How can a small helical protein grip a surface rich in lysine and arginine? These long, flexible side chains end in charges that water solvates well, and at this site they are mixed with hydroxyl groups, aromatic rings and exposed hydrocarbon. A binder has to repay the cost of displacing that water with a suitable match in shape and chemistry.

The target is the C-terminal region of a transcriptional regulatory protein from Anaerovirgula multivorans: MKDTASKEIFEQGYFILDTSQAILKVNGEEVECTAKELELLEFFCSNPNKVFTAAHIYDSVWGLPGYGGDKTVTIHISKLRKKLLDDIKPYKVIINLRGIGYKFIPPRS

The starting design is a 70-residue minibinder: GEELADRLYDLYKRLANDQDAVEDFVQIIRDAVERGNEAVIRLFRRLLREARDRDVRRFLAEIDRHFINQ

The two are predicted to dock like this:
């Protein structure tokens, strides 16, 4: 965790991320995720409605300078979208602001 | 088809410098794998073999690992 005061549970309407137990539930069903997928989702849930470049996301979640890492972020966002059932355009939860970056829009509950 | 192959190749040419092209490239490959679009997959594999830019080669290898040869 990078933050000194981290939220443990993110209730996002149809999905719930429990960071203390490393569990993602989508529509009440546990969904298997890698550690990095959970970390990336936590980053987005911790920063709702804010725009980040892929390089910034890489630095924040992978803990390294972002040169070349921006493409890794794109791959992981694609995997997250599938698990969040948000993988059909137009995306509603993790959206791409073309020429700028990515934004997490908390789902309505 | 031929239009999708042309689009994939146009995106490939921009991968080093265009994050929107990266986003679009990943999505085309992801969809092709899920739908069994062998023409797109064959083009991807050709690009993987032919790419010379180190960062682009690494990216294509990541796509292969994450979506094709999991």
């Amino acid at each position: 965790m990078k933050d000194t005061a981290s939220k443990e549970i993110f209730e996002q309407g149809y999905f719930i991320l429990d960071t203390s137990q490393a569990i993602l539930k989508v529509n009440g069903e546990e969904v298997e995720c890698t550690a990095k997928e959970l970390e990336l989702l936590e980053f987005f849930c911790s920063n709702p409605n804010k725009v980040f470049t892929a390089a910034h996301i890489y630095d924040s979640v992978w803990g390294l300078p972002g040169y070349g890492g921006d493409k890794t972020v794109t791959i992981h966002i694609s995997k997250l979208r599938k698990k969040l059932l948000d993988d059909i355009k137009p995306y509603k939860v993790i959206i791409n602001l073309r020429g700028i970056g990515y934004k997490f829009i908390p789902p309505r509950s | 088809g031929e239009e999708l192959a042309d689009r994939l190749y146009d995106l490939y040419k921009r991968l080093a410098n265009d994050q929107d092209a990266v986003e679009d490239f990943v999505q085309i490959i992801r969809d092709a794998v899920e739908r069994g679009n062998e023409a797109v997959i064959r083009l991807f594999r050709r690009l993987l073999r032919e790419a010379r830019d180190r960062d682009v080669r690494r990216f294509l290898a990541e796509i292969d690992r994450h979506f094709i040869n999991q």

All structures and binding changes here are computed from modelled interfaces, and none is measured. The binder meets the target mainly through its second and fourth helices. Each round mutates the baseline, meaning the best design so far, and is compared with it.

How does V26S alter the way the binder recognises the target? Predicted recognition worsens sharply, and the starting design remains the baseline. Val26, in the binder's second helix, rests against the target's Thr74, whereas the serine variant has no reliable bound arrangement. Serine is smaller and more polar, so the likely cost is the loss of a snug nonpolar contact.

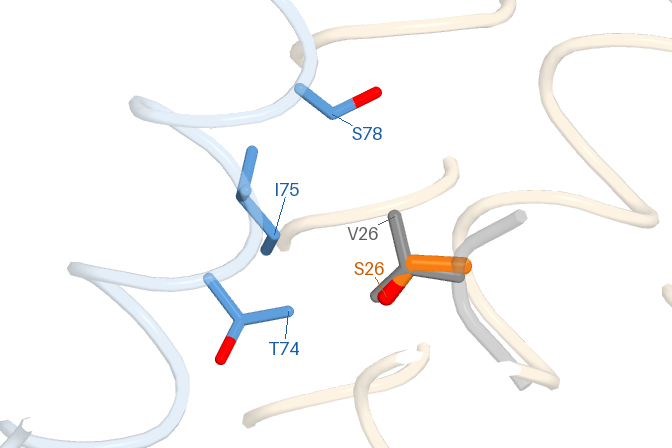
V26S is shown near the target's Thr74, Ile75 and Ser78, with the old side chain gray, the new one orange and target residues blue. In every panel, a dashed line is a polar contact in that particular model; the discussion ignores those that don't recur across predictions.

Is the interaction with the target likely to be reinforced by H66R? No, it is predicted to be badly undermined. His66, in the binder's fourth helix, lies against the target's Ile75 and hydrogen bonds to its Lys79. With arginine, the model cannot place the binder with confidence. A neutral histidine can accept a hydrogen bond from lysine, while arginine cannot and would probably repel it.

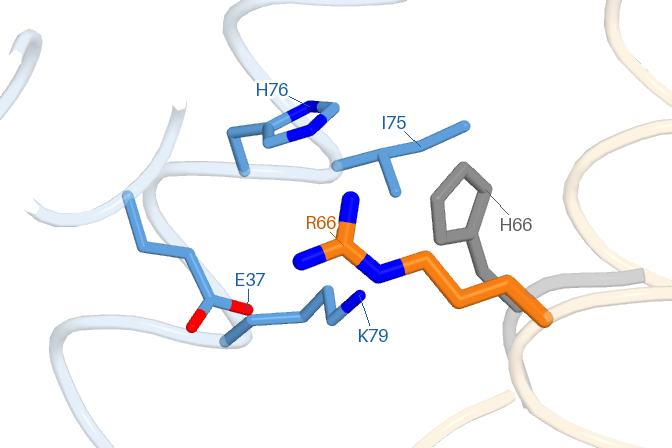
H66R is laid onto the earlier design's pose, near the target's Ile75, His76 and Lys79.

Is predicted binding preserved, improved, or reduced following R30Q/E34D? It is improved, and the pair enters the baseline. Arg30, in the binder's second helix, hydrogen bonds to the target's Ser78 but brings a positive charge up against its Lys82. Gln30 keeps a hydrogen bond to Ser78 without that charge. One turn along, Asp34 bridges to the target's Lys82 and stays near its like-charged Asp87, just as Glu34 does. Relief of repulsion is a plausible explanation, though the two mutations are not separated.

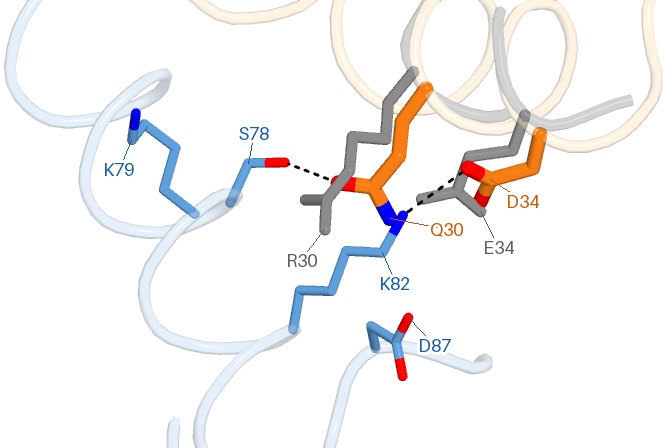
R30Q/E34D is shown with the target's Ser78, Lys82 and Asp87.

Is the R58N variant expected to bind less well than the baseline? No, it binds about as well in the model, and is not carried forward. Arg58, in the binder's fourth helix, only grazes the target's loop at Tyr67 and Gly68. Asparagine makes no lasting contact, while elsewhere the binder's Gln19 comes to touch the target's Asp70. The arginine apparently contributes little in this design.

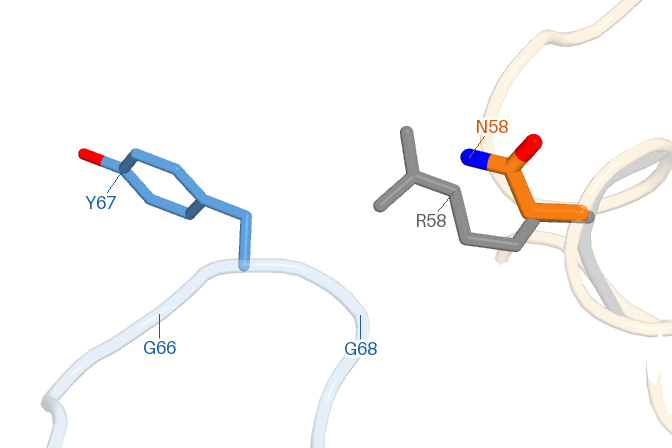
R58N is shown beside the target's Gly66, Tyr67 and Gly68.

What does D34E/E62T do to recognition of the target? Predicted recognition becomes much worse, with no dependable docking. In the baseline, the binder's Asp34 pairs with the target's Lys82, and Glu62 in the fourth helix hydrogen bonds to the target's Thr72 while touching Thr72 and Ile75. Since the starting design docks with Glu34, suspicion falls on Thr62, which may be too short to make these contacts. The pair cannot prove it.

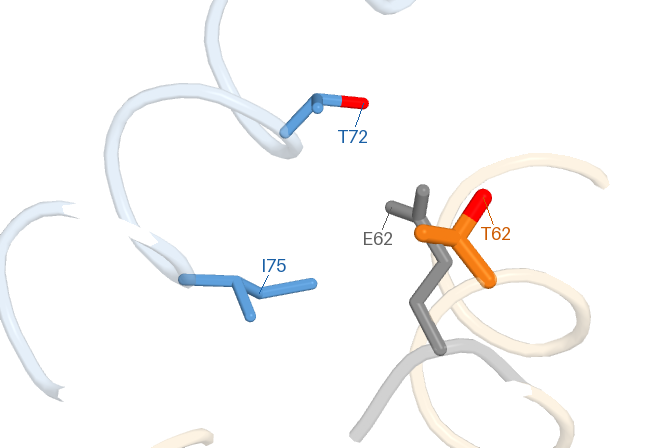
The E62T mutation is shown with the target's Thr72 and Ile75.

Is F67I likely to reinforce the interaction? No, it is likely left much as it is, and the baseline keeps phenylalanine. Phe67, in the binder's fourth helix, covers the target's Ile75 and Lys79, whereas isoleucine reaches only Ile75. The binder's Glu62 and His66 lose some packing as well, while its Gln19 and Gln27 gain some. These shifts may offset one another, and a nonpolar side chain seems sufficient here without a ring.

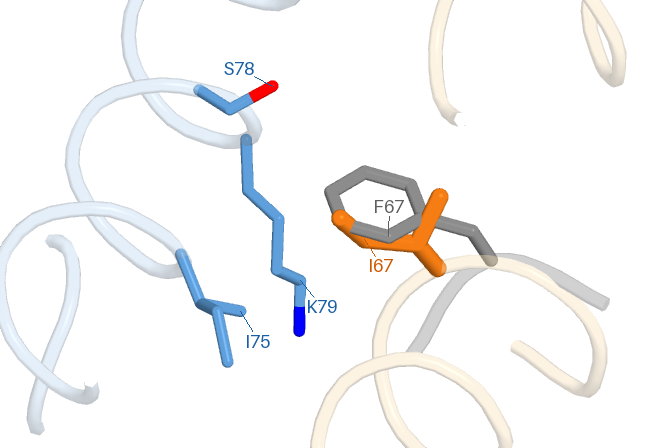
F67I is shown with the target's Ile75, Ser78 and Lys79.

Following Q27Y, is predicted binding preserved, improved, or reduced? It is improved, and Tyr27 joins the baseline. Gln27, in the binder's second helix, hydrogen bonds to Tyr91 in a target loop. Tyrosine instead lies against both Tyr91 and Lys89 of that loop, and its broad ring probably suits an aromatic neighbour and the hydrocarbon stem of a lysine. Elsewhere, the binder's Gln19 touches the target's Asp70, and its Arg58 gains a hydrogen bond to the backbone of the target's Tyr67.

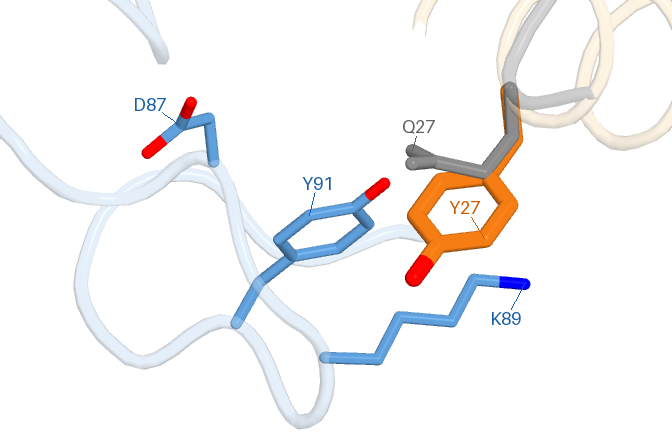
Q27Y is shown with the target's Asp87, Lys89 and Tyr91.

Does the E23Y variant bind less well than the baseline in the model? Yes, far less well, and it finds no convincing position on the target. Glu23, in the binder's second helix, forms a salt bridge with the target's Arg81, hydrogen bonds to its Tyr102 and nestles against Asn96 and Tyr102. Tyrosine removes the negative charge and adds bulk, either of which could disrupt this polar network.

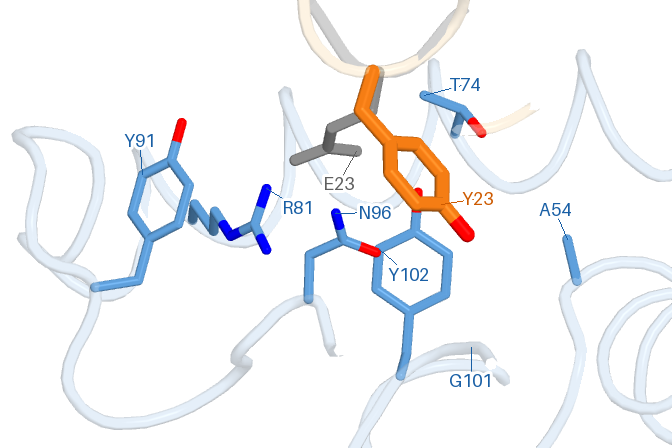
E23Y is laid onto the earlier design's pose, among the target's Arg81, Asn96 and Tyr102.

How does E23D/E62W change recognition of the target? Predicted recognition deteriorates greatly, and the bound arrangement is again uncertain. Aspartate keeps the charge of the binder's Glu23 but is one carbon shorter, so it may struggle to reach the target's Arg81 and Tyr102 together. Tryptophan puts a large ring where the binder's Glu62 hydrogen bonds to the target's Thr72 and touches Ile75. Either mutation could be responsible.

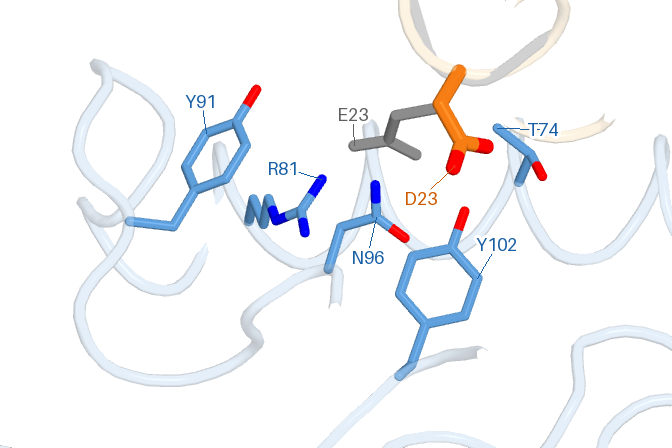
The E23D mutation is laid onto the earlier design's pose, near the target's Arg81, Asn96 and Tyr102.

Is the interaction likely to be strengthened by Q19E/V26D? No, it is likely undermined severely, and no trustworthy complex emerges. Gln19, early in the binder's second helix, hydrogen bonds to the target's Thr74 and to the backbone of its Asp70. Glutamate cannot donate those bonds and would bring a like charge near Asp70. Aspartate at binder position 26 would put a charge into the nonpolar contact with Thr74. Both look costly, but their shares are unknown.

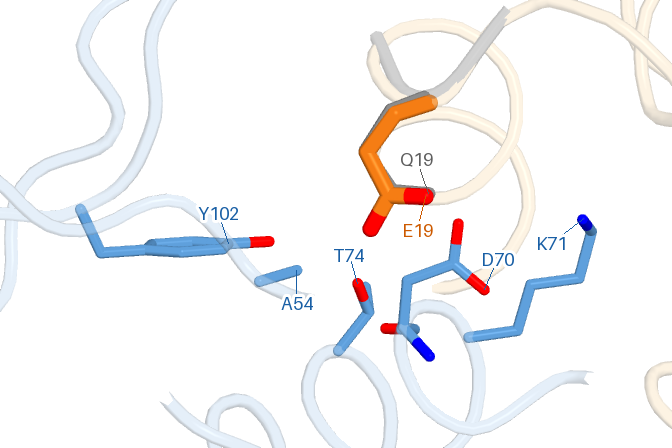
The Q19E mutation is laid onto the earlier design's pose, near the target's Asp70, Lys71 and Thr74.

Is computed binding preserved, improved, or reduced by V26M/R58Y? It is greatly reduced. The binder's Met26 still touches the target's Thr74, as valine does. Tyr58 merely brushes the target's Tyr67, Gly68 and Thr72, giving up arginine's hydrogen bond to the Tyr67 backbone, and the binder's Glu62 loses its bond to Thr72. Methionine may be too long for its space, or tyrosine may unsettle the fourth helix; this round cannot tell which.

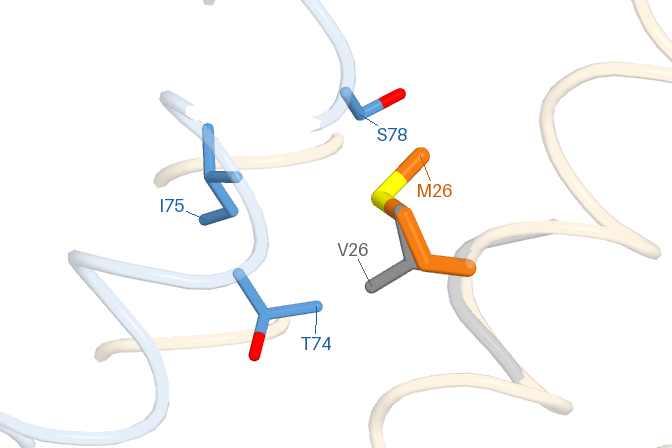
The V26M mutation is shown with the target's Thr74, Ile75 and Ser78.

Is the F59K variant predicted to bind less well than the baseline? Yes, much less well. Phe59, in the binder's fourth helix, sits against the target's Lys71 and Ile75. The variant docks differently, with Lys59 touching the target's Ile100 instead. A positive charge is presumably unwelcome between a lysine and an isoleucine, where the ring offers nonpolar cover to both.

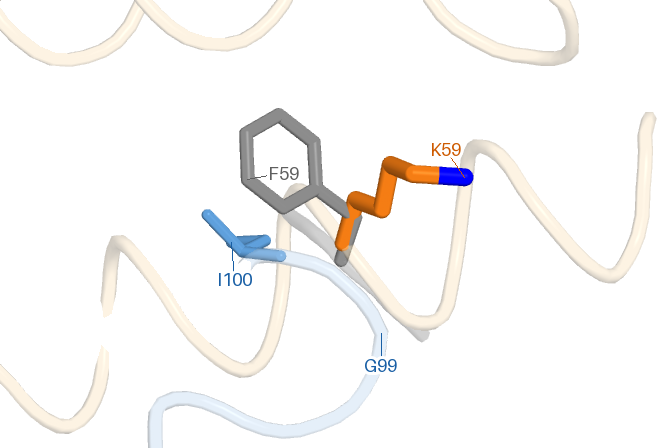
F59K is shown with the old binder laid onto the new pose, near the target's Gly99 and Ile100.

How does D20E affect recognition of the target? Predicted recognition worsens. Asp20, near the start of the binder's second helix, touches the target's Arg98 and hydrogen bonds to the backbone of its Gly99. Glutamate gains a salt bridge with Arg98 but loses the backbone bond. The binder's Glu23 also loses its salt bridge with the target's Arg81, although it gains a hydrogen bond to Asn96. The extra carbon seems to buy one ion pair at the expense of a better overall fit.

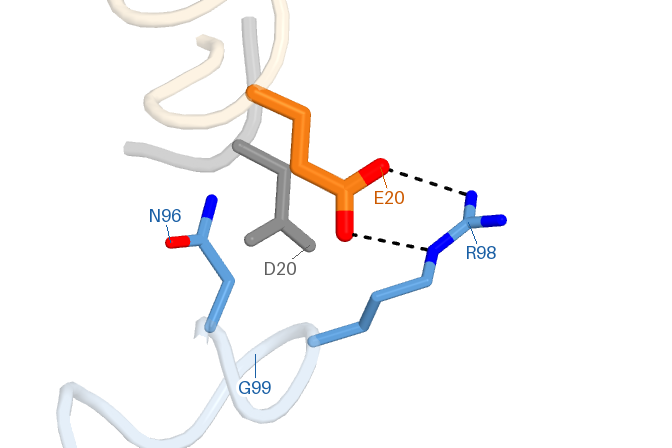
D20E is shown with the target's Asn96, Arg98 and Gly99.

Is Q30E likely to reinforce the interaction with the target? No, the prediction is essentially unchanged, and glutamine stays. Both side chains at binder position 30 hydrogen bond to the target's Ser78. Although the target's Lys82 is nearby, glutamate forms no salt bridge with it, which may be why the added charge brings no clear benefit.

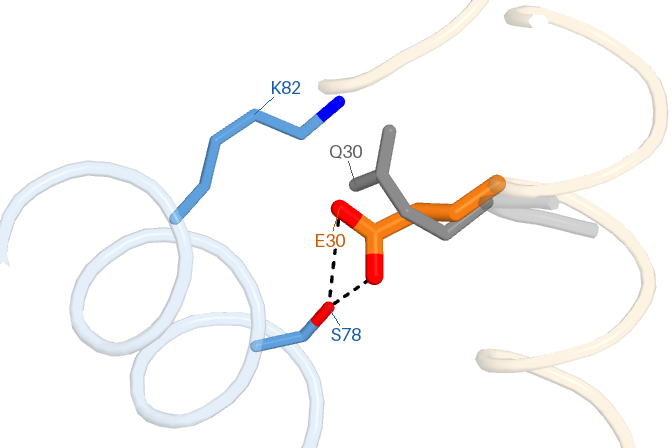
Q30E is shown with the target's Ser78 and Lys82.

Is predicted binding preserved, improved, or reduced after Q19M? It is improved, and Met19 becomes part of the baseline. The binder gives up glutamine's hydrogen bonds to the target's Thr74 and Asp70 backbone, and methionine settles along Asp70 and Lys71. Exposed hydrogen bonds often earn little because water can supply them too, so a flexible nonpolar chain covering the carbon portions of these residues may be the better exchange.

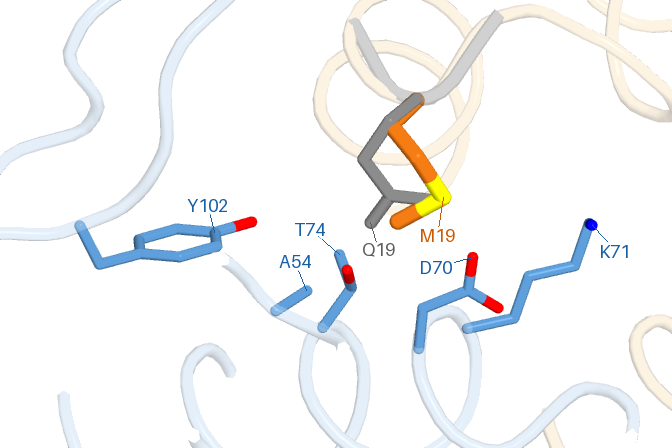
Q19M is shown with the target's Asp70, Lys71 and Thr74.

Does the model have the D24Y variant binding less well than the baseline? Yes, by a wide margin. Asp24, in the binder's second helix, forms salt bridges with the target's Lys89 and Arg98. Tyrosine only leans on Lys89, and the binder's neighbouring Glu23 loses its packing against the target's Tyr102. A ring apparently cannot replace a negative charge between these positive side chains.

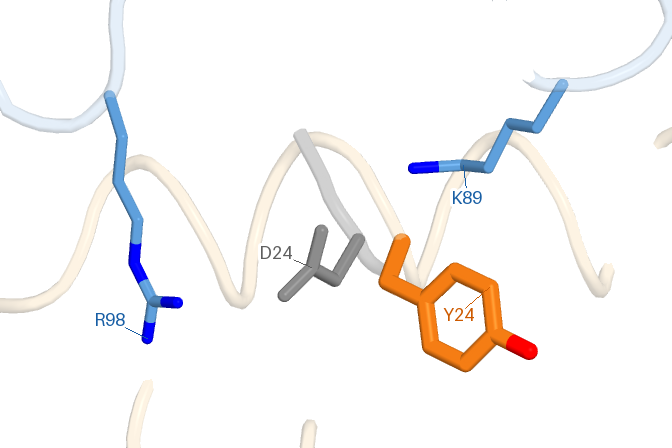
D24Y is shown with the target's Lys89 and Arg98.

How does Q30W alter recognition of the target? Predicted recognition is far poorer, and the binder has no well-defined placement. Glutamine at binder position 30 hydrogen bonds to the target's Ser78, as arginine and glutamate also can. All of these are flexible and have polar tips, so the rigid bulk of tryptophan is a likely source of trouble.

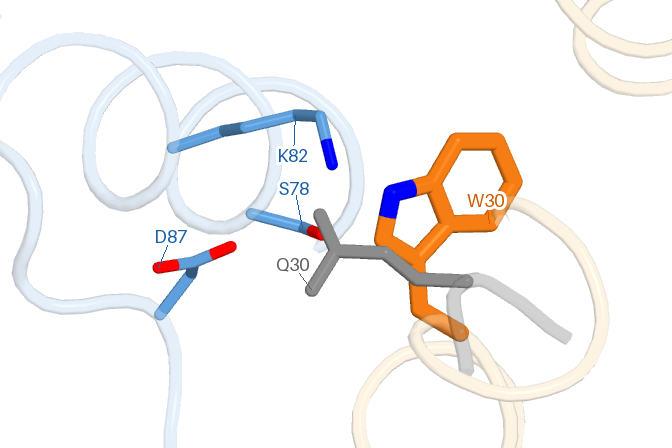
Q30W is laid onto the earlier design's pose, near the target's Ser78, Lys82 and Asp87.

Is the interaction likely to be reinforced by E23T? No, it is predicted to be heavily undermined. Threonine at binder position 23 touches the target's Thr74, and glutamate's contacts with the target's Arg81, Asn96 and Tyr102 are gone. Since a small replacement fares badly as well as a large one, the position probably needs glutamate's combination of charge and reach.

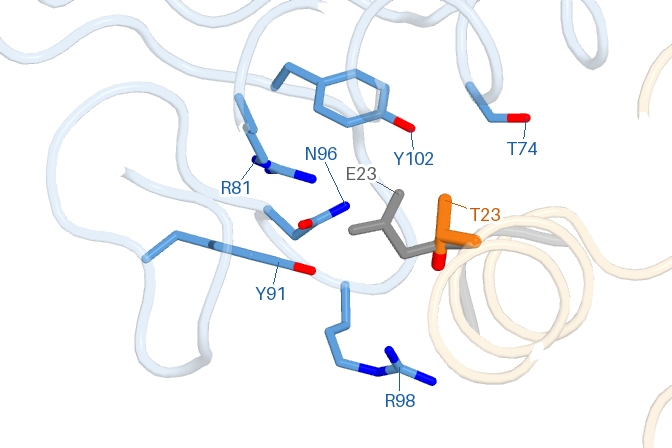
E23T is shown with the target's Thr74, Arg81, Asn96 and Tyr102.

Is modelled binding preserved, improved, or reduced following Y27I? It is reduced, so tyrosine stays. The binder's Ile27 still touches the target's Tyr91 but no longer reaches its Lys89, and the binder's Asp24 loses its salt bridge to that lysine. The tyrosine ring may therefore both cover the loop and hold Lys89 where the aspartate can pair with it.

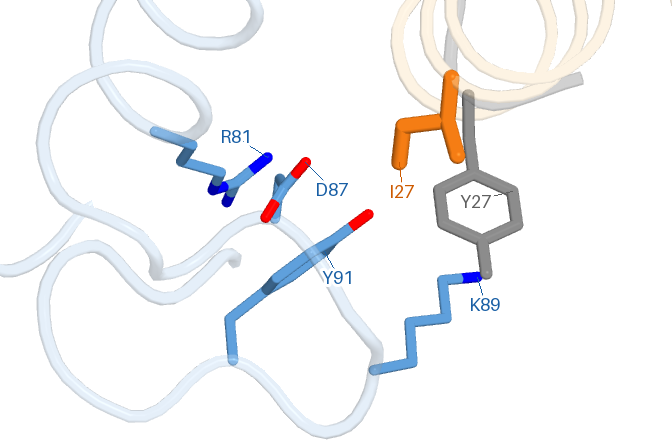
Y27I is shown with the target's Lys89 and Tyr91.

The best design overall carries Q19M/Q27Y/R30Q/E34D. It is predicted to bind far better than the starting design, through a confidently modelled interface, and its sequence is: GEELADRLYDLYKRLANDMDAVEDFVYIIQDAVDRGNEAVIRLFRRLLREARDRDVRRFLAEIDRHFINQ

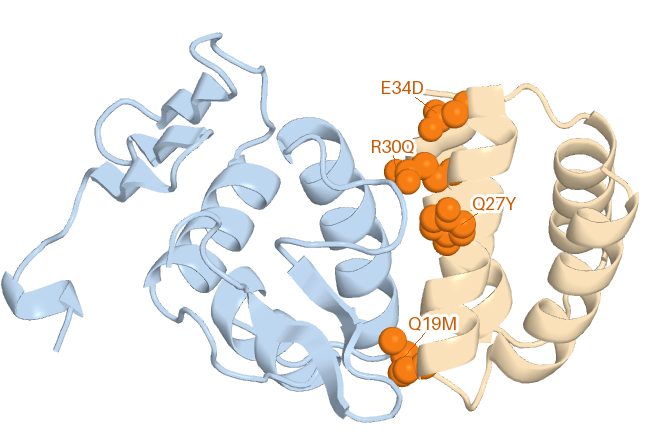
The whole final complex is shown with the target pale blue, the binder pale orange and the side chains that differ from the start as orange spheres.

What does this target want from a binder? The predictions favor nonpolar cover for the target helix bearing Lys71, Thr74 and Ile75. The binder supplies it with Met19, Val22 and Val26 from its second helix, and with Phe59, Ile63 and Phe67 from its fourth. Positions 22 and 63 are untested, and isoleucine serves about as well at 67.

Around that patch, the predictions favor acids of particular lengths on the binder: Asp20 for the target's Gly99 backbone, Glu23 for its Arg81 and Tyr102, and Asp24 for its Lys89 and Arg98. They also favor tyrosine at binder position 27 against the target's Lys89 and Tyr91, glutamine or glutamate at 30 facing Ser78, and histidine at 66 facing Lys79. The binder's Asp34 and Glu62 are worth keeping for the target's Lys82 and Thr72, although neither is tested alone.

The changes to avoid, on these predictions, are positive charges at binder positions 59 and 66, bulky rings at 23, 24 and 30, small polar residues at 23 and 26, and lengthening Asp20, even though that adds a salt bridge.